Designing a minibinder for a KH type-2 domain-containing protein

Target sequence: MFYTIADDLIFYQLLSFVKRYSNFELKLREYFYNKTEGIYPELIIIIDQFIFFFIKSENYFNSKKHIYSIRRDLANKKVLIIRFEKILINLLFSFFPDVYIHDIKIDFNNNSIKKEISIYFLFIEERGIAIGRNGAYIKAVNKLFENYIIFENKHVPLEIKCKVIV

Starting binder: MIEEYLGMTKEEIEKKLSKEFDKVIEEFKKELKTIEEVDKFMAFLKDEIQSLWLAGIFTPEQKFLKLVLTVLLRRLVDYKKELKKKQ

Co-folded model of the target and the binder:
Amino acid sequence: MFYTIADDLIFYQLLSFVKRYSNFELKLREYFYNKTEGIYPELIIIIDQFIFFFIKSENYFNSKKHIYSIRRDLANKKVLIIRFEKILINLLFSFFPDVYIHDIKIDFNNNSIKKEISIYFLFIEERGIAIGRNGAYIKAVNKLFENYIIFENKHVPLEIKCKVIV
Amino acid sequence: MIEEYLGMTKEEIEKKLSKEFDKVIEEFKKELKTIEEVDKFMAFLKDEIQSLWLAGIFTPEQKFLKLVLTVLLRRLVDYKKELKKKQ
């Protein structure tokens, strides 16, 4: 089981988002455009207490300028601006912009059909930030992958776990 | 360098690489004497590791480079802890 190329290719697979918009999400889309003075999100996903606005990379920093104003207007939800990425590794980094990711590994559990993606942090404090209060953020990210993301026209069972390198 | 690691498990590679880095780390300790200097070099390594992931880790050489950088960064974390104890 030496470093085979096939084991790491999953990180560079293309993914697609499967999402149908509700009327509320269409209103959020227009709200965001007006608030950011001309930026439409590529995608909006609401999971649990989180609102994810997915923004093309070229518009990411211009959108982020407005984050505190948007959070003030939408105070009953936790608002996130995430880069819209179609390559798995890029998307994984986009979900955790405020913490250094030290390593990412694919772990196979013989008793599970799910692929486990383990994200390793250098410090327990960084892991704490990544999973969010009571693990709510990583749970929402996993729901997002389960409900809205497909790989090459099929759902791939996967679970993202956050760990501290020992 | 990489041929010498063929046929080894991940754990075996990490152990051998860590031993090889004992000598390398001692050379870094001569150059990086303050916590600030260590932090600056660690920040450089973090940027290099992220850039490698985003550019693509496809070849055995790229995979080996990622392993080397992650081990080096881990050893510098340990060295930083040593410096904190010595002040």

All structures and binding outcomes here are computed, and none has been measured.

Problem: What happens when the starting binder receives K10R in helix 1 and T70Q in helix 3?

Solution: The result is a better predicted binder and becomes the incumbent. Lys10 lay against the target's Lys105. Arg10 remains near that positive charge but adds a salt bridge to target Asp103 and touches Tyr3. Gln70 keeps threonine's contact with target His102 and adds hydrogen bonds to its backbone and to Asp103, while binder Lys66 loses its bridge to Asp103. The longer polar side chains plausibly suit this strand, though neither mutation is tested alone.

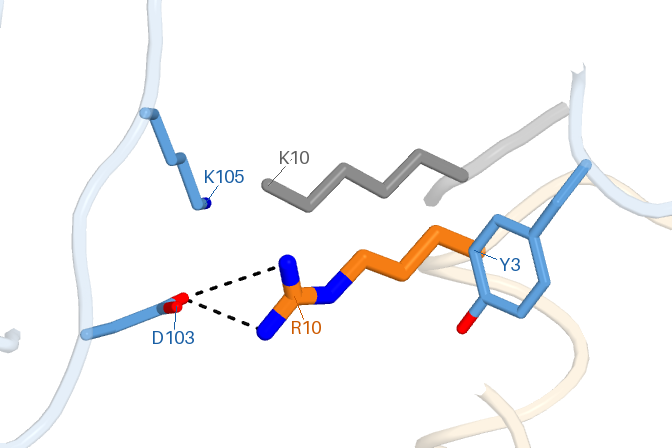
K10R near target Tyr3, Asp103 and Lys105, with the old side chain gray, the new one orange and target residues blue. Only one of the repeated predictions is pictured each time, with dashes for its possible hydrogen bonds; the text goes by what most predictions agree on, which may be fewer bonds.

Problem: How does the loop mutation L6E affect the incumbent?

Solution: Predicted affinity is essentially unchanged, so the incumbent stays. Leu6 rests against the target's Phe2, whereas Glu6 only grazes Met1. This hydrophobic contact appears dispensable.

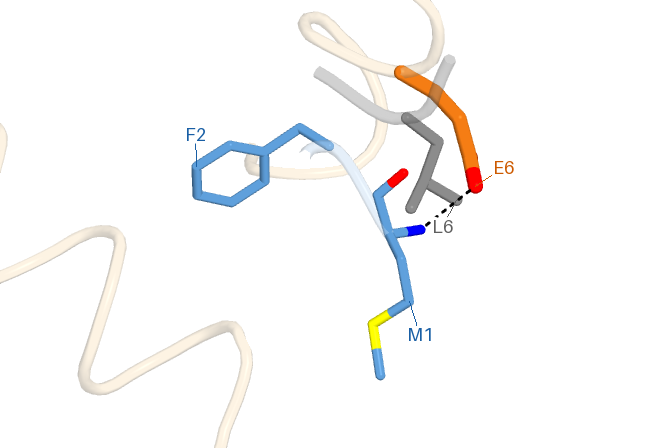
L6E with target Met1 and Phe2.

Problem: What follows from R10K and K23P, both in helix 1?

Solution: The pair is expected to leave affinity about level and is not kept. Lys10 loses arginine's contact with target Tyr3 but retains the salt bridge to Asp103, suggesting that either positive residue can serve. Position 23 stays off the target before and after.

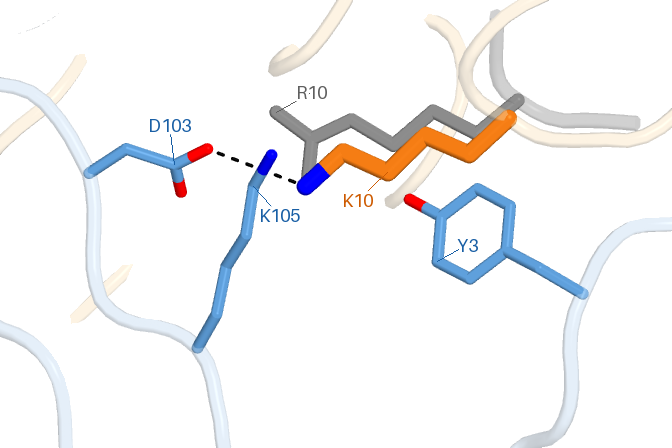
R10K with target Tyr3, Asp103 and Lys105.

Problem: The next step puts F64Y and R74K into helix 3. What is the effect?

Solution: Predicted binding holds steady, and the incumbent remains. Either ring at position 64 meets the target's Phe2. Arg74 touches target Ile165 and hydrogen-bonds to the backbone of Val166, which Lys74 merely brushes. Binder Lys66 regains its bridge to target Asp103, so that hydrogen bond may be either minor or compensated.

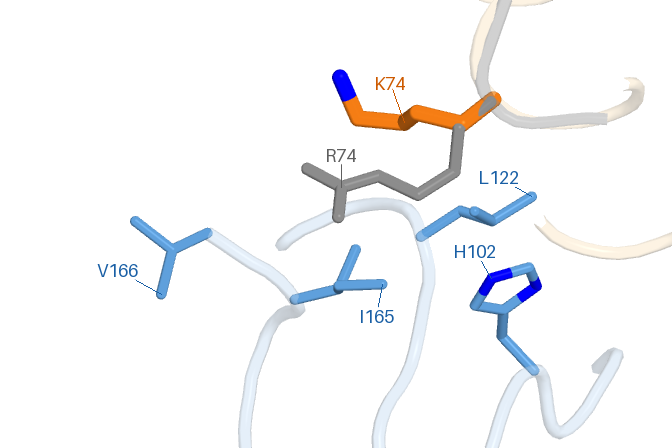
R74K with target His102, Leu122, Ile165 and Val166.

Problem: Does K63R, in helix 3, alter predicted affinity?

Solution: Not appreciably, and it is set aside. Lys63 touches target Tyr3 and Ile5, hydrogen-bonds to the Thr4 backbone and forms a salt bridge with Asp8. Arg63 simply leans against Asp8. Small gains elsewhere may offset this, or the lysine's network may matter less than it appears to.

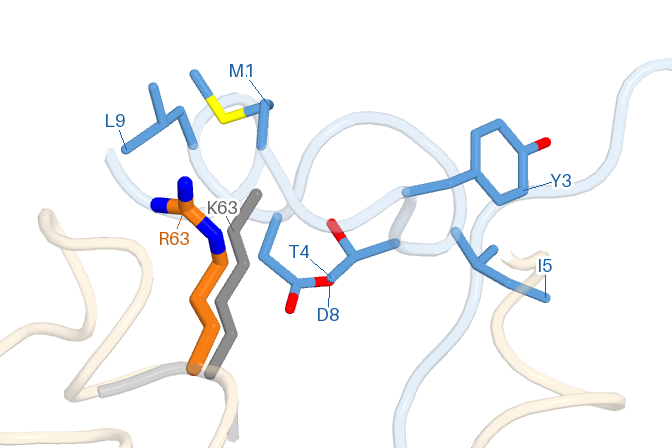
K63R with target Met1, Tyr3, Thr4, Ile5, Asp8 and Leu9.

Problem: How does the incumbent fare with W53V in helix 2 and R74W in helix 3?

Solution: Predicted affinity is far lower, and both are dropped. Trp53 spans the target's Phe11, Ile89, Phe93 and Ile104. Val53 keeps the backbone hydrogen bond to target Tyr12 but no longer reaches Phe11 or Ile104. Trp74 trades arginine's bond to target Val166 for contact with Leu122, and binder Arg10 loses its salt bridge. An underfilled hydrophobic site is a likely cause, but the bulk at position 74 could contribute.

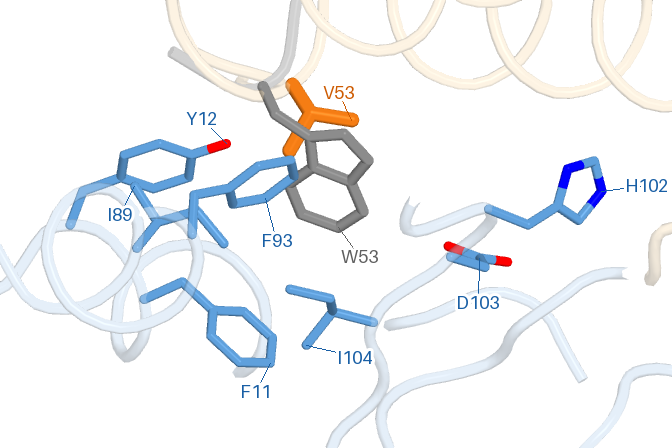
W53V with target Phe11, Tyr12, Ile89, Phe93, His102, Asp103 and Ile104.

Problem: What do K46I and I49L do in helix 2?

Solution: Together they are predicted to diminish binding sharply, so the incumbent stands. Ile46 meets target Tyr100 as lysine did, and Leu49 settles against the same ring, which Ile49 hardly reached. Elsewhere, binder Leu54 leaves target Phe93 and binder Leu73 leaves target Leu122. The helices may sit less well, but the contacts do not fully explain so large a drop.

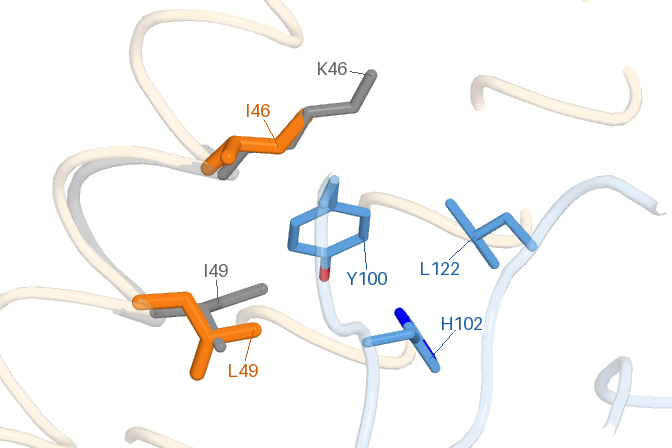
K46I and I49L with target Tyr100, His102 and Leu122.

Problem: What comes of K46Q in helix 2 with F58L in the following loop?

Solution: This design is neither a better nor a poorer predicted binder and is not adopted. Gln46 preserves the contact with target Tyr100, so a positive charge seems unnecessary there. Leu58 gives up phenylalanine's contact with target Tyr12, but binder Ile57 now lies against that residue, and the backbone hydrogen bond to it passes from Ile57 to Gly56.

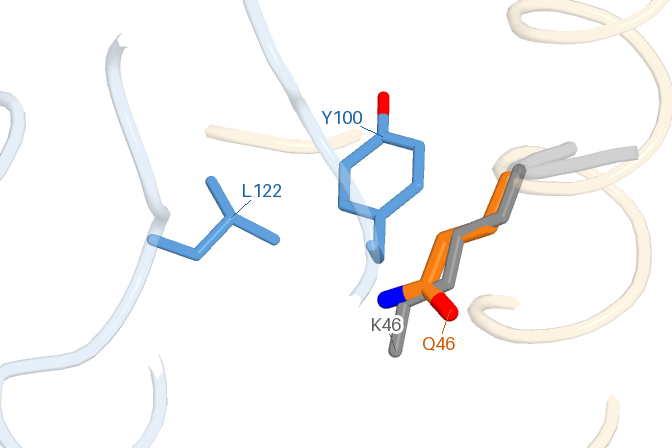
K46Q with target Tyr100 and Leu122.

Problem: What is the effect of K80Y, late in helix 3?

Solution: The mutation is expected to enhance affinity and joins the incumbent. Lys80 had no lasting hold on the target. Tyr80 rests against target Phe123, and binder Lys81 now touches that ring too. Since this mutation comes alone, it earns the credit, probably by covering exposed aromatic surface.

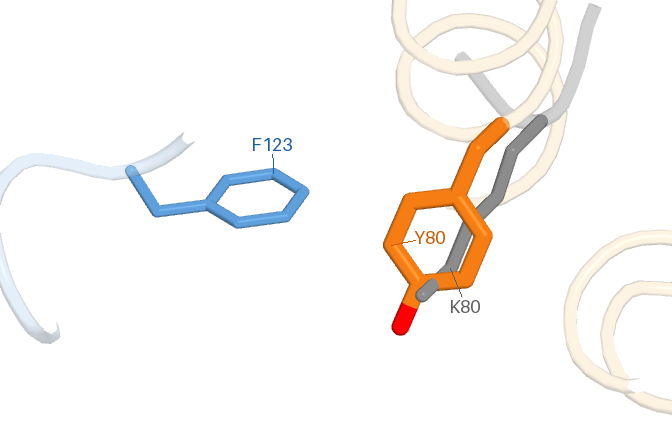
K80Y with target Phe123.

Problem: With Tyr80 in place, what do the loop mutations Y5F and L6E do?

Solution: Predicted affinity scarcely moves, and neither is retained. Tyr5 touched target Phe2 and Leu6 skimmed it, while both replacements stay clear of the target. Binder Leu67 takes up contact with Phe2, perhaps making up the difference.

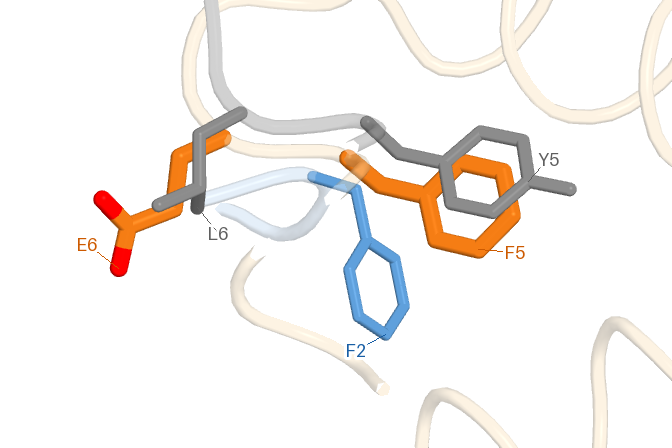
L6E and Y5F with target Phe2.

Problem: How does the loop mutation I57F combine with K63E in helix 3?

Solution: The pair has no clear effect on predicted binding, leaving the incumbent in place. Phe57 loses isoleucine's backbone hydrogen bond to target Tyr12. Lys63 touched target Tyr3, whereas Glu63 touches Phe2 and hydrogen-bonds to Thr4, despite sitting near the negative Asp8. Position 63 seems to tolerate either charge.

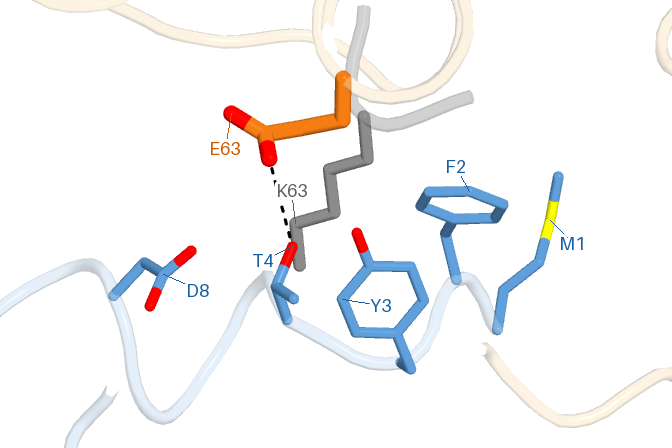
K63E with target Met1, Phe2, Tyr3, Thr4 and Asp8.

Problem: What happens with R10Y in helix 1?

Solution: Predicted affinity is lower, so Arg10 stays. Tyr10 only brushes the target's Lys105, forfeiting the Asp103 salt bridge and the Tyr3 contact. Because lysine kept the bridge and was tolerated, the missing positive charge is the likeliest explanation.

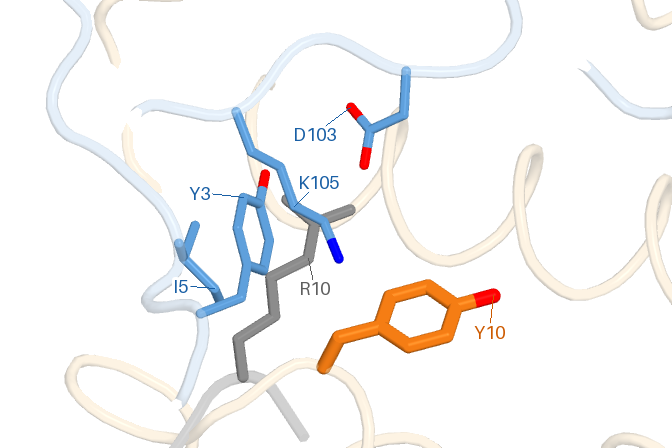
R10Y with target Tyr3, Ile5, Asp103 and Lys105.

Problem: This step pairs the loop mutation G7P with L73F in helix 3. How does it turn out?

Solution: It yields a much poorer predicted binder and is discarded. Position 7 grazes target Phe2 either way. Leu73 nestles among target Tyr100, His102 and Leu122, while Phe73 misses His102. Binder Val77 also loses target Leu122, and binder Tyr80 loses target Phe123. The larger ring may displace helix 3, although proline could also strain the loop.

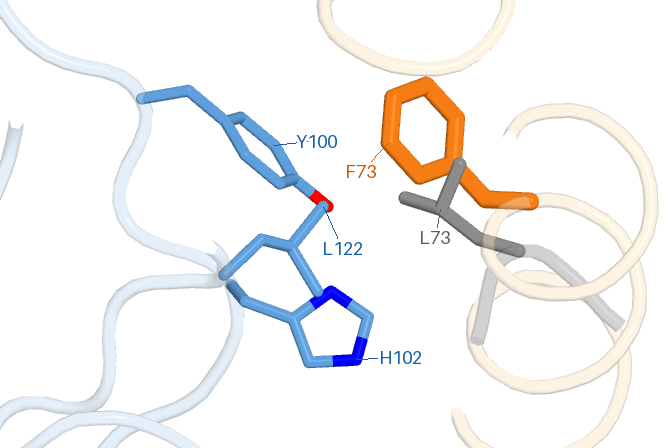
L73F with target Tyr100, His102 and Leu122.

Problem: What results from R10P in helix 1 and K63L in helix 3?

Solution: These mutations are expected to reduce affinity, and the incumbent is retained. Pro10 abandons arginine's contacts, including the bridge to target Asp103. Leu63 loses target Tyr3 and only skirts Asp8. The drop fits the earlier cost of removing the charge at position 10, though Leu63 may share responsibility.

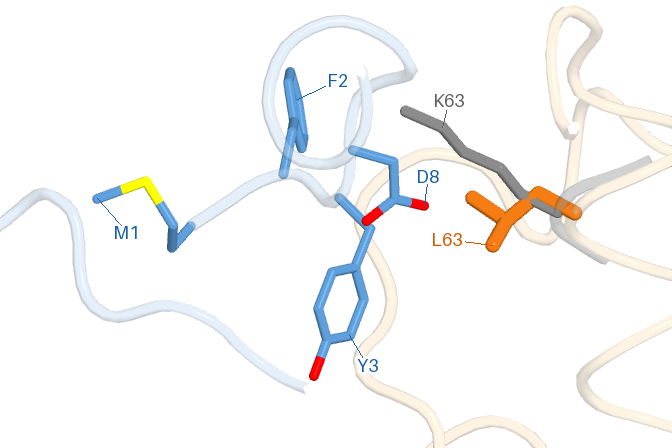
K63L with target Met1, Phe2, Tyr3 and Asp8.

Problem: How do I2A, near the binder's N-terminus, and V77L, in helix 3, affect it?

Solution: The variant is a poorer predicted binder and goes no further. Ala2 lacks isoleucine's contact with target Phe2. Val77 touches both Leu122 and Phe123 of the target, but Leu77 keeps only Phe123, which binder Lys81 no longer reaches. Either loss of nonpolar contact could be responsible.

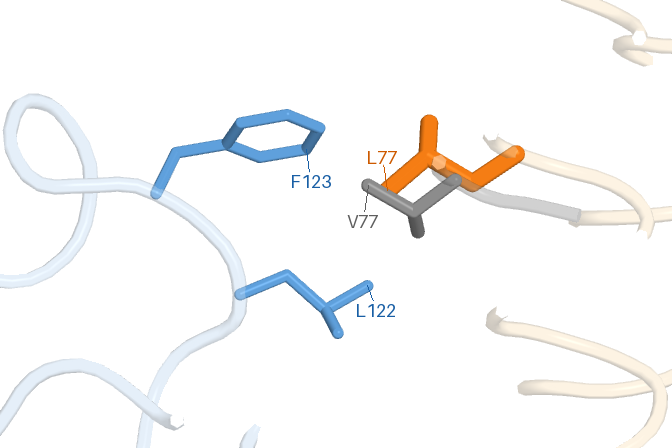
V77L with target Leu122 and Phe123.

Problem: What happens when F28L in helix 1 accompanies the loop mutation F58L?

Solution: The combination is predicted to boost binding and becomes the incumbent. Position 28 is off the interface in both forms, and Leu58 surrenders phenylalanine's contacts with target Leu9 and Tyr12. However, binder Met8 gains a backbone-to-backbone hydrogen bond with target Phe2, binder Arg10 shifts from target Tyr3 to Phe2, and binder Gly56 takes over the bond to target Tyr12. The binder may settle differently, but the mutated residues' own contacts do not explain the gain. F58L brought no benefit alongside K46Q, and neither mutation is isolated here.

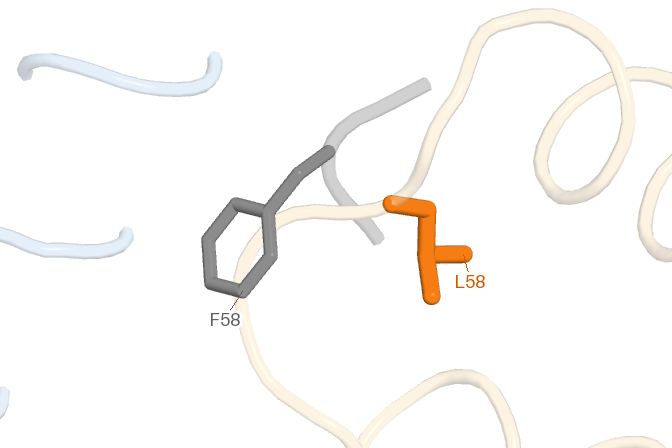
F58L, with the old binder laid onto the new pose and no target residue close enough to be drawn.

The best design overall carries K10R, F28L, F58L, T70Q and K80Y, and its predicted affinity is far higher than that of the starting binder.

Final binder: MIEEYLGMTREEIEKKLSKEFDKVIEELKKELKTIEEVDKFMAFLKDEIQSLWLAGILTPEQKFLKLVLQVLLRRLVDYYKELKKKQ

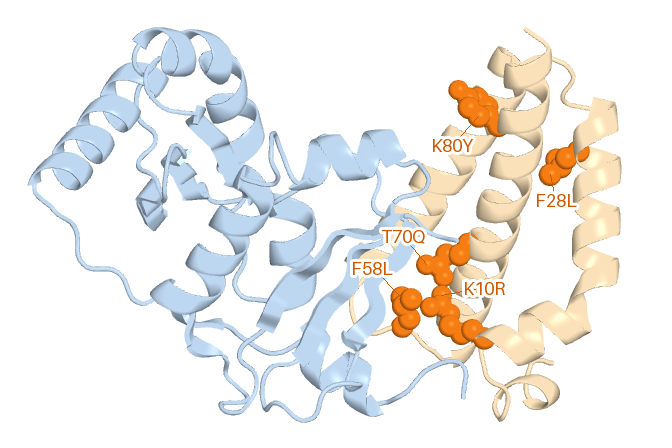
The final complex, with the target pale blue, the binder pale orange and side chains that differ from the start as orange spheres.

The predictions favor a binder that covers this target's hydrophobic patches with well-fitted side chains. That means large, aromatic Trp53 against target Ile89, Phe93 and Ile104, aliphatic Leu73 and Val77 around target Leu122, and aromatic Tyr80 on target Phe123. On the polar strand, they favor a positive residue at binder position 10 to meet target Asp103, with Gln70 hydrogen-bonding to target His102 and Asp103. The best design also has leucines at positions 28 and 58, while positions 5, 6, 63 and 64 tolerate some variation.

The clearest thing to avoid is an uncharged residue at position 10. Shrinking Trp53, enlarging Leu73 or Val77, and combining Ile46 with Leu49 also accompany lower predicted affinity, though each warning rests on paired mutations.